Mutations in a minibinder directed at the toxin RelE

The target was the bacterial addiction module toxin RelE, with the sequence: MPKIPVVFYRESDGTAPVLDWLDALPAKAQDKCRIKIERLYELGHELRRPEADLLRDGIYELRIGLQGMNYRILYFFHGRTAAVLAHGLVKERVVPSREIELALTRKRRFEQDPERHTYEET

The starting design was a 90-residue minibinder: QPYTPEELVDFALEQLRDDGAFPSEEEYEEAKRKAKEFVREKGKELTEADLGRYLLKNLNLTPEQAYDALMFLPDKEAEELVDEYERERQ

A model of the two together, with the target as the first chain:
Amino acid sequence: MPKIPVVFYRESDGTAPVLDWLDALPAKAQDKCRIKIERLYELGHELRRPEADLLRDGIYELRIGLQGMNYRILYFFHGRTAAVLAHGLVKERVVPSREIELALTRKRRFEQDPERHTYEET
Amino acid sequence: QPYTPEELVDFALEQLRDDGAFPSEEEYEEAKRKAKEFVREKGKELTEADLGRYLLKNLNLTPEQAYDALMFLPDKEAEELVDEYERERQ
């Protein structure tokens, strides 16, 4: 299975919403999320239930469970060149449509200018 | 391609270990061995719900642990099994 680069979406002002969300999580939850992001890198398009699932319109959820908390990282693919992490949330039962729409908005902005919306560590 | 039943055992038991459900690595490995034995004995007749019921019955889980262990099921089905299990423990 070919690995796929995983990148963080960034806003025009340079902030990276998934990174900020991760930094705000308890340490154990952040660590587990990063382990699951590594799984996405390793498996790419082949990552599937129970670890990931398609929501709609090309938005996938990465699924992280810890101590009864349901963490989700919404992501989309940019061809076969990247998996783009668009939005993080704590889910109760279903991912609300507004969260999917936010990820879709970020997907559209990313597709218009991928370099501008790719987070880069310096 | 779907995960094999043994891969689902690995997934569920790792979720539980991450939750601190096992006092020792030895108890984690024993629980995993027993669950894989169950899966092998059931063979092609095994459903994901059967595995879910096995885990609930044999691991004496808290509600939080139960939700994490059953993440391989559709959300509604996992919720139904956990609710049934919690009622039986009252």

All structures and outcomes described here were computed, and none was measured.

The first variant placed isoleucine instead of the binder's Met71, a loop residue lying against target Arg63, Ile64 and Gly65. It underperformed in silico and was discarded. No reliable binding pose emerged, perhaps because a shorter, branched side chain could not follow this surface as methionine did.

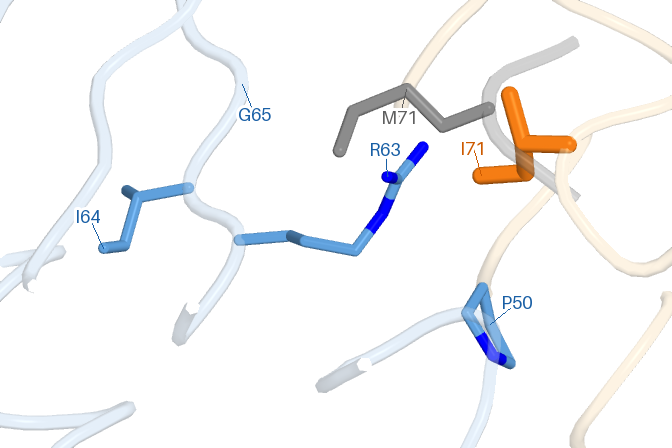
Isoleucine (orange) in place of Met71 (gray), with target Pro50, Arg63, Ile64 and Gly65 in blue. Each close-up shows one of several predicted models, with close polar atoms joined by dashes; a bond that most other predictions lack is treated as absent in the text.

Methionine was tried in place of Gln15 in helix 1, which hydrogen-bonded to the target's Lys32 and Gly65 backbone. The mutation was predicted to be deleterious. The binder could not be placed with confidence, plausibly because methionine lacks the amide suited to those bonds.

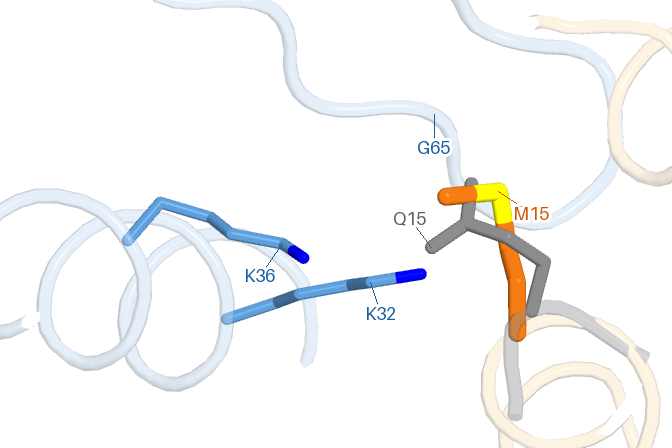
Methionine in place of Gln15, overlaid on the earlier pose, with target Lys32, Lys36 and Gly65.

Glycine then took the place of Glu64, which rested against target Gly68 from helix 4. This variant was a far better predicted binder and became the parent sequence. Gly64 only grazed target Gly68, and the backbone of binder Leu73 gained a hydrogen bond to target Arg49, while binder Leu8 and Gln15 lost contacts with target Pro50 and Gly65, respectively. Removing a bulky, charged side chain may have eased the fit beside the target loop.

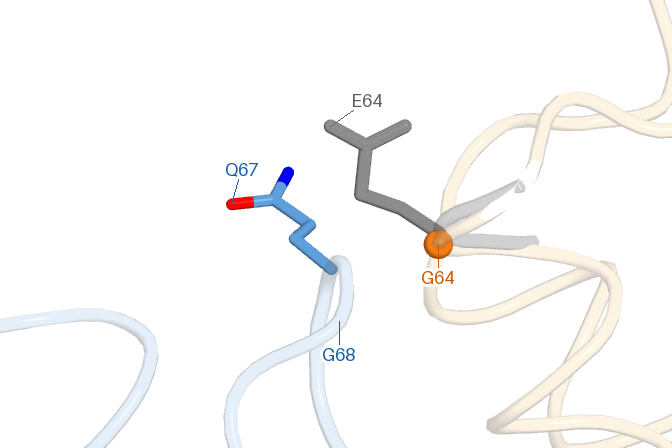
Glycine in place of Glu64, with target Gln67 and Gly68.

Glutamate in place of Asp50 altered a helix 3 residue with no stable target contact. The mutation was predicted to be neutral and was not retained. Glutamate also stayed clear of the target, consistent with a conservative exchange outside the interface.

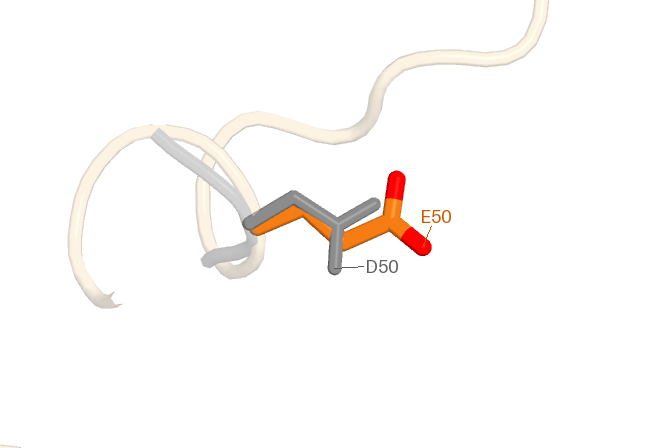
Glutamate in place of Asp50, with no target residue nearby.

Lysine was introduced in place of Asp68 in helix 4, which touched target Gly65 and Leu66 and hydrogen-bonded to the target backbone at Gln67 and Gly68. The variant underperformed the parent sequence in silico. Lysine kept only a bond to target Gly68, and contacts shifted elsewhere, with binder Gln15 trading target Lys32 for Gly65. A long, positive side chain probably fitted this backbone turn poorly.

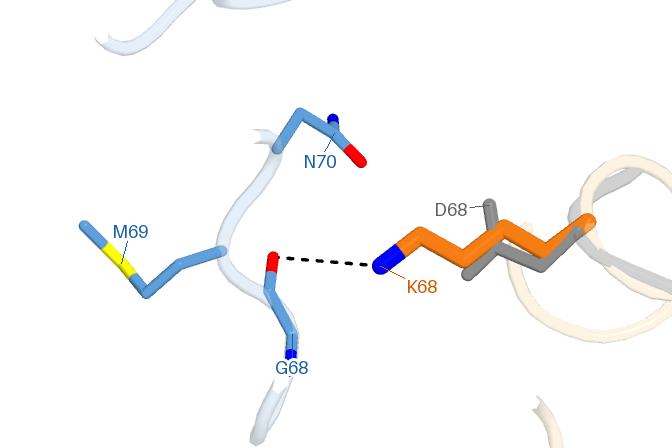
Lysine in place of Asp68, with the earlier binder overlaid on the new pose beside target Gly68, Met69 and Asn70.

One variant combined alanine in place of Tyr67, arginine in place of Met71 and phenylalanine in place of Leu73. Tyr67 had no persistent contact, Met71 lay against target Arg63 and Gly65, and the backbones of Met71 and Leu73 bonded to target Arg63 and Arg49, respectively. The combination was predicted to be strongly deleterious and gave no dependable pose. Repulsion between the new arginine and target Arg63 was a possible cause, but no mutation could be singled out.

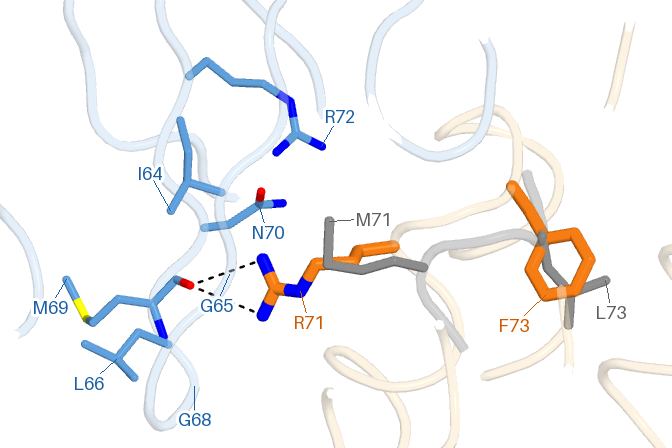
Arginine and phenylalanine in place of Met71 and Leu73, with target Ile64, Gly65, Asn70 and Arg72 among the residues shown.

Asparagine was next put in place of Asp68, which contacted the target from Gly65 to Gly68. This variant outperformed the parent sequence in silico and replaced it. Asn68 still touched target Gly65 but now hydrogen-bonded to the target's Met69 backbone and Asn70. Binder Gln15 and Asp19 gained bonds to the target backbone at Gly65 and Gly68, although binder Asp18 and Phe72 lost some contacts. Since lysine had also removed the negative charge, the benefit probably came from a compact amide able to both donate and accept hydrogen bonds.

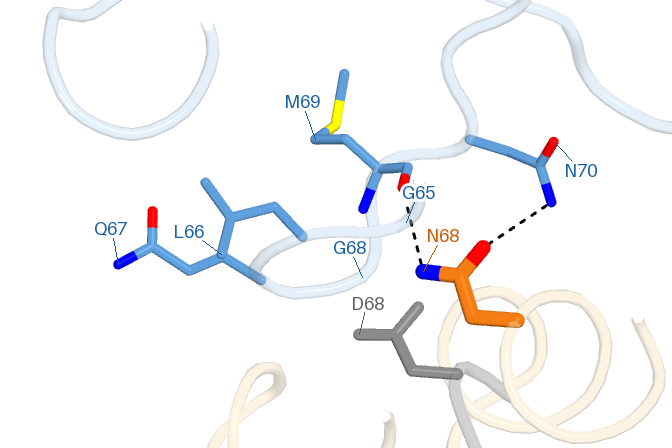
Asparagine in place of Asp68, with target residues Gly65 through Asn70.

Glutamine was examined in place of Met71, which now rested on target Pro50 and Arg63 and bonded to the latter through its backbone. The result was a poorer predicted binder. Glutamine preserved the interactions with Arg63 but lost Pro50, suggesting that the proline ring preferred a nonpolar partner.

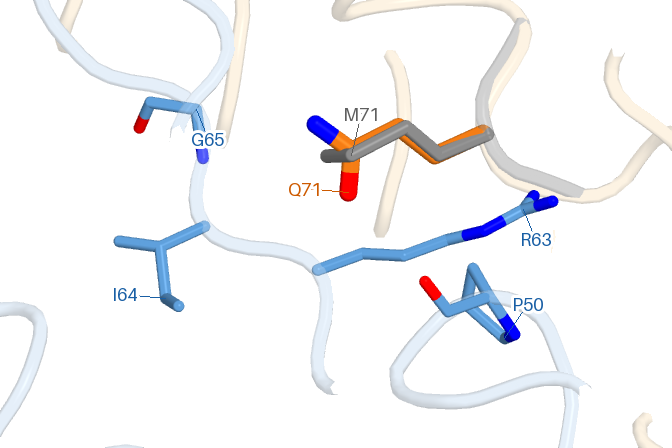
Glutamine in place of Met71, with target Pro50, Arg63, Ile64 and Gly65.

Aspartate in place of Leu73 changed a loop residue whose backbone by then bonded to target Arg63. The variant underperformed severely in silico, and its binding pose was uncertain. Despite the target's nearby arginines, a charge here may have disturbed the loop shape that presented the backbone.

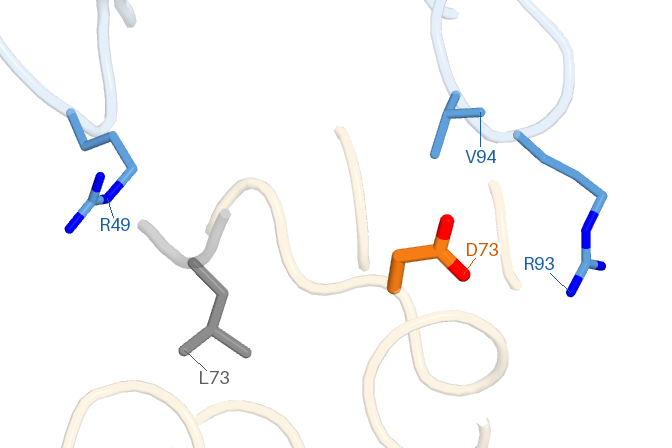
Aspartate in place of Leu73, overlaid on the earlier pose, with target Arg49, Arg93 and Val94.

Another variant carried arginine in place of Met71, valine in place of Leu73 and asparagine in place of Asp83. Met71 touched target Pro50 and Arg63, Leu73 bonded to the same arginine, and Asp83 in helix 5 formed a salt bridge with target Arg93. It was a far poorer predicted binder, with no trustworthy pose. Adding positive charge and removing negative charge probably suited this basic surface badly, although the individual effects were not separated.

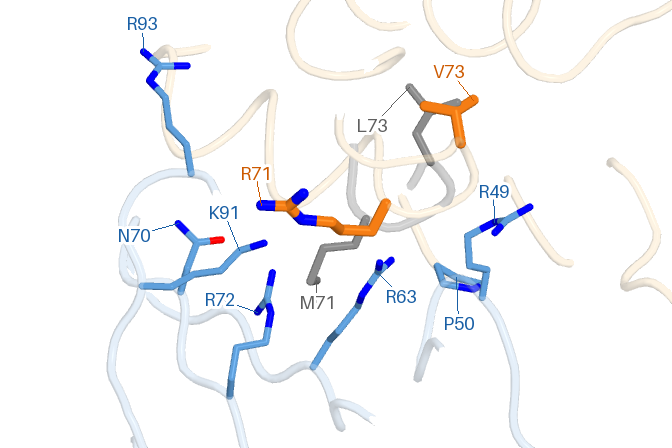
Arginine and valine in place of Met71 and Leu73, with target residues including Arg49, Pro50, Arg63 and Arg93.

Tyrosine was tested in place of Phe72, a loop residue whose backbone hydrogen-bonded to target Arg49. The mutation was predicted to be highly deleterious. Tyrosine kept that bond and settled against target Pro50, which binder Met71 no longer reached, and binder Asp19 and Tyr67 lost bonds to target Gly68 and Arg93. The added hydroxyl may have displaced the loop, though the contacts only partly explained so large an effect.

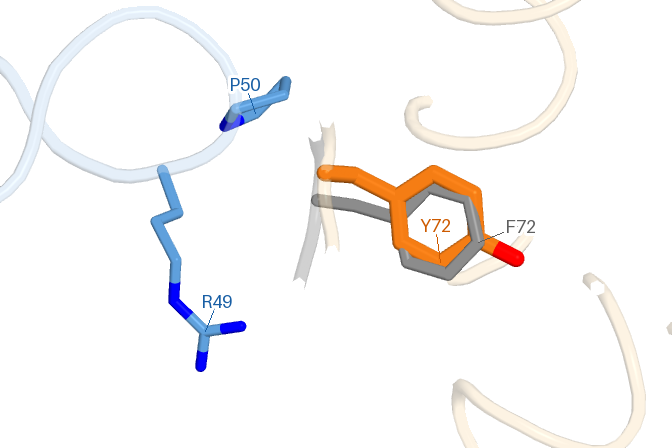
Tyrosine in place of Phe72, with target Arg49 and Pro50.

Methionine in place of Leu13 concerned a helix 1 position without lasting target contact. The variant matched the parent sequence in silico and was set aside. Methionine likewise did not engage the target. Binder Met71 lost its contact with target Pro50, so that loss alone was not necessarily costly.

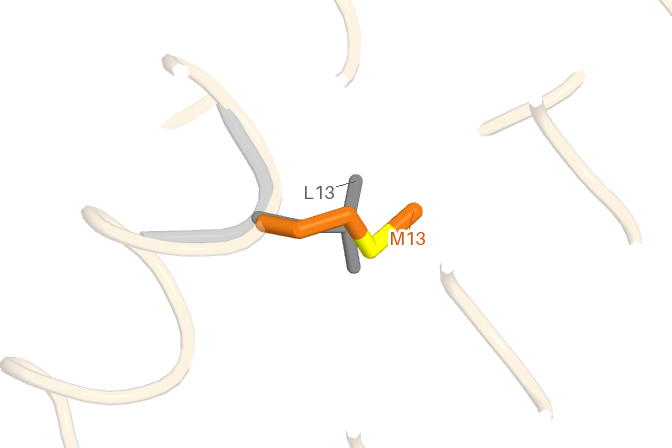
Methionine in place of Leu13, with no target residue within range.

Aspartate was substituted for Glu6, also in helix 1 and without a regular partner on the target. This mutation was predicted to be neutral and was not kept. It preserved the charge and formed no contact, and binder Met71 again left target Pro50 without evident penalty.

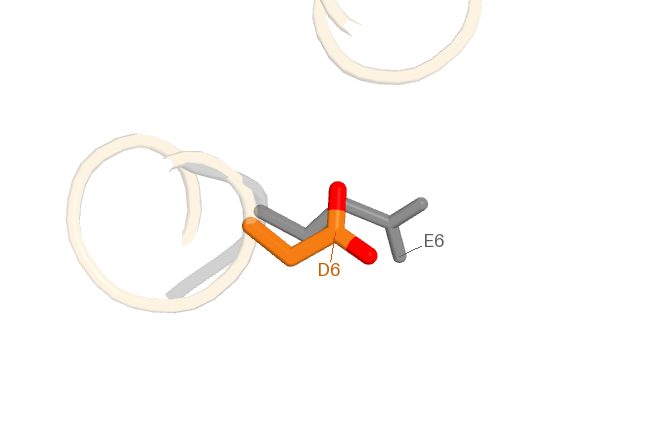
Aspartate in place of Glu6, with no target residue close by.

Leucine took the place of Asp75 in helix 5, which formed salt bridges with target Arg63 and Arg72, touched target Val94 and sat near the like-charged target Glu61. The variant was a much poorer predicted binder and could not be positioned reliably. The salt bridges probably mattered more than any relief of repulsion from Glu61.

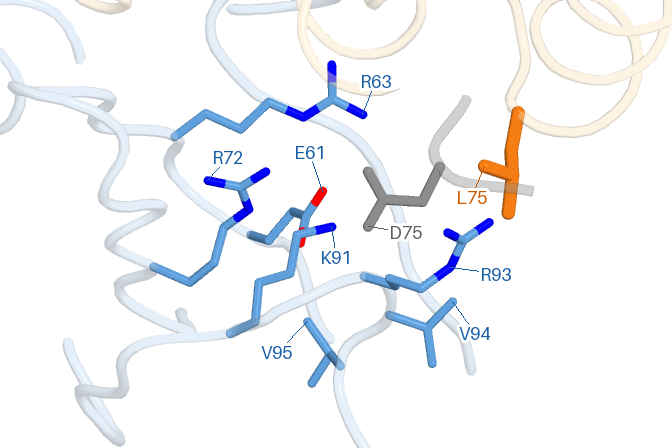
Leucine in place of Asp75, with target residues including Glu61, Arg63, Arg72 and Val94.

Proline was put in place of Gly20, a loop residue that made no sustained contact. The variant underperformed in silico. Proline did not engage the target either, but binder Gln15 and Asp18 lost their hydrogen bond and salt bridge to target Lys32, while other contacts appeared. The rigid ring may have distorted the end of helix 1.

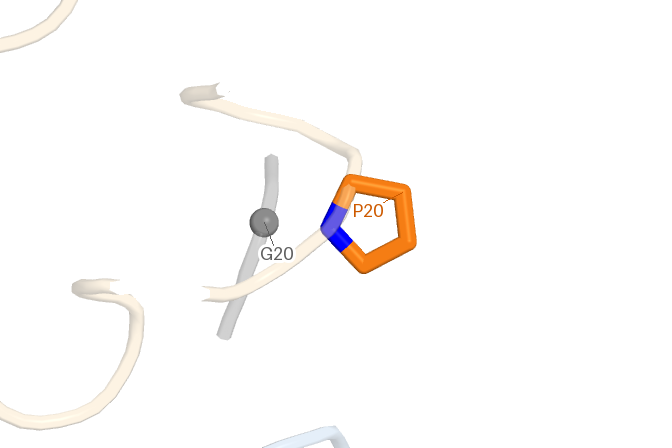
Proline in place of Gly20, with no target residue near enough to show.

Phenylalanine in place of Pro5, valine in place of Ala49 and aspartate in place of Glu79 were introduced together. Only Glu79, in helix 5, had engaged the target, through packing and a salt bridge with its Arg93. The combination was predicted to be beneficial and became the parent sequence. Asp79 kept these interactions, Phe5 and Val49 remained outside the interface, and binder Tyr67 exchanged its hydrogen bond to target Arg93 for packing. These small shifts did not explain the gain or identify its source.

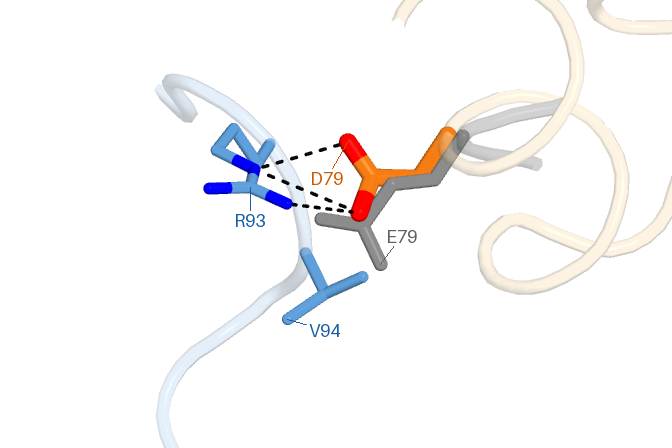
Aspartate in place of Glu79, with target Arg93 and Val94.

Tyrosine in place of Gln1 was combined with arginine in place of Asn68 and tyrosine in place of Met71. The Gln1 backbone bonded to target Arg48, Asn68 engaged target Gly65, Met69 and Asn70, and Met71 met target Pro50 and Arg63. The variant greatly underperformed in silico. Tyr1 added packing against target Arg48, and Tyr71 added bonds to target Asn70 and Arg72. However, Arg68 lost target Gly65 and Met69, and binder Asp75 lost its salt bridge to target Arg72. The larger side chains may together have crowded the interface.

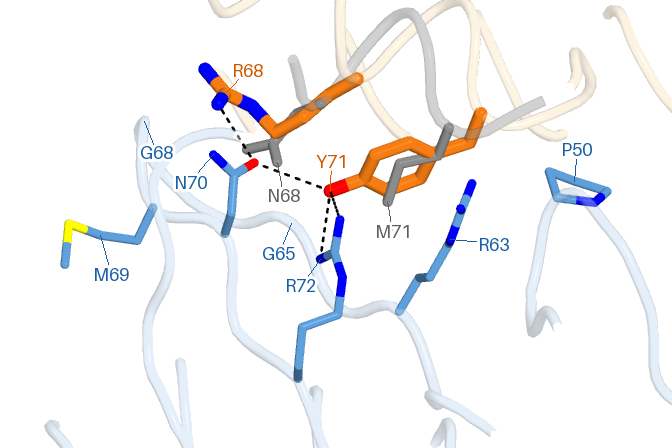
Tyrosine in place of Met71 and arginine in place of Asn68, with target residues including Pro50, Arg63, Asn70 and Arg72.

The best design, a far better predicted binder than the start, carried Phe5, Val49, Gly64, Asn68 and Asp79: QPYTFEELVDFALEQLRDDGAFPSEEEYEEAKRKAKEFVREKGKELTEVDLGRYLLKNLNLTPGQAYNALMFLPDKEADELVDEYERERQ

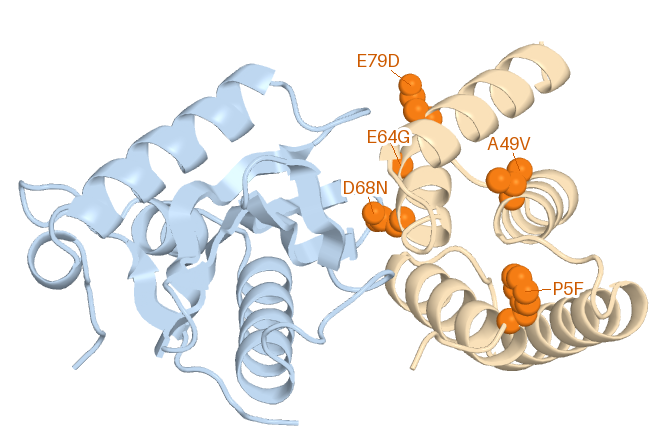
The final complex, with the target pale blue, the binder pale orange and the side chains that differ from the start as orange spheres.

Overall, the predictions favored a binder that met the target's Gly65 to Asn70 segment with compact residues: glycine at position 64 and a short, neutral amide at 68, supported by hydrogen bonds from binder Gln15 and Asp19. In the binder loop facing target Arg49, Pro50 and Arg63, they favored flexible, nonpolar methionine at 71, phenylalanine at 72 and leucine at 73, with the backbone supplying the hydrogen bonds. Binder aspartates complemented the basic surface, Asp18 pairing with target Lys32, Asp75 with target Arg63 and Arg72, and Asp79 and Asp83 with target Arg93.

The predictions most strongly disfavored a hydroxyl on the ring at binder position 72, an acid at 73 and a hydrophobic replacement for the acid at 75. They also argued against lysine at 68, isoleucine or glutamine at 71, methionine at 15, proline at 20 and combinations that brought arginine into the interface. Conservative mutations at the non-contacting positions 6, 13 and 50 made little predicted difference.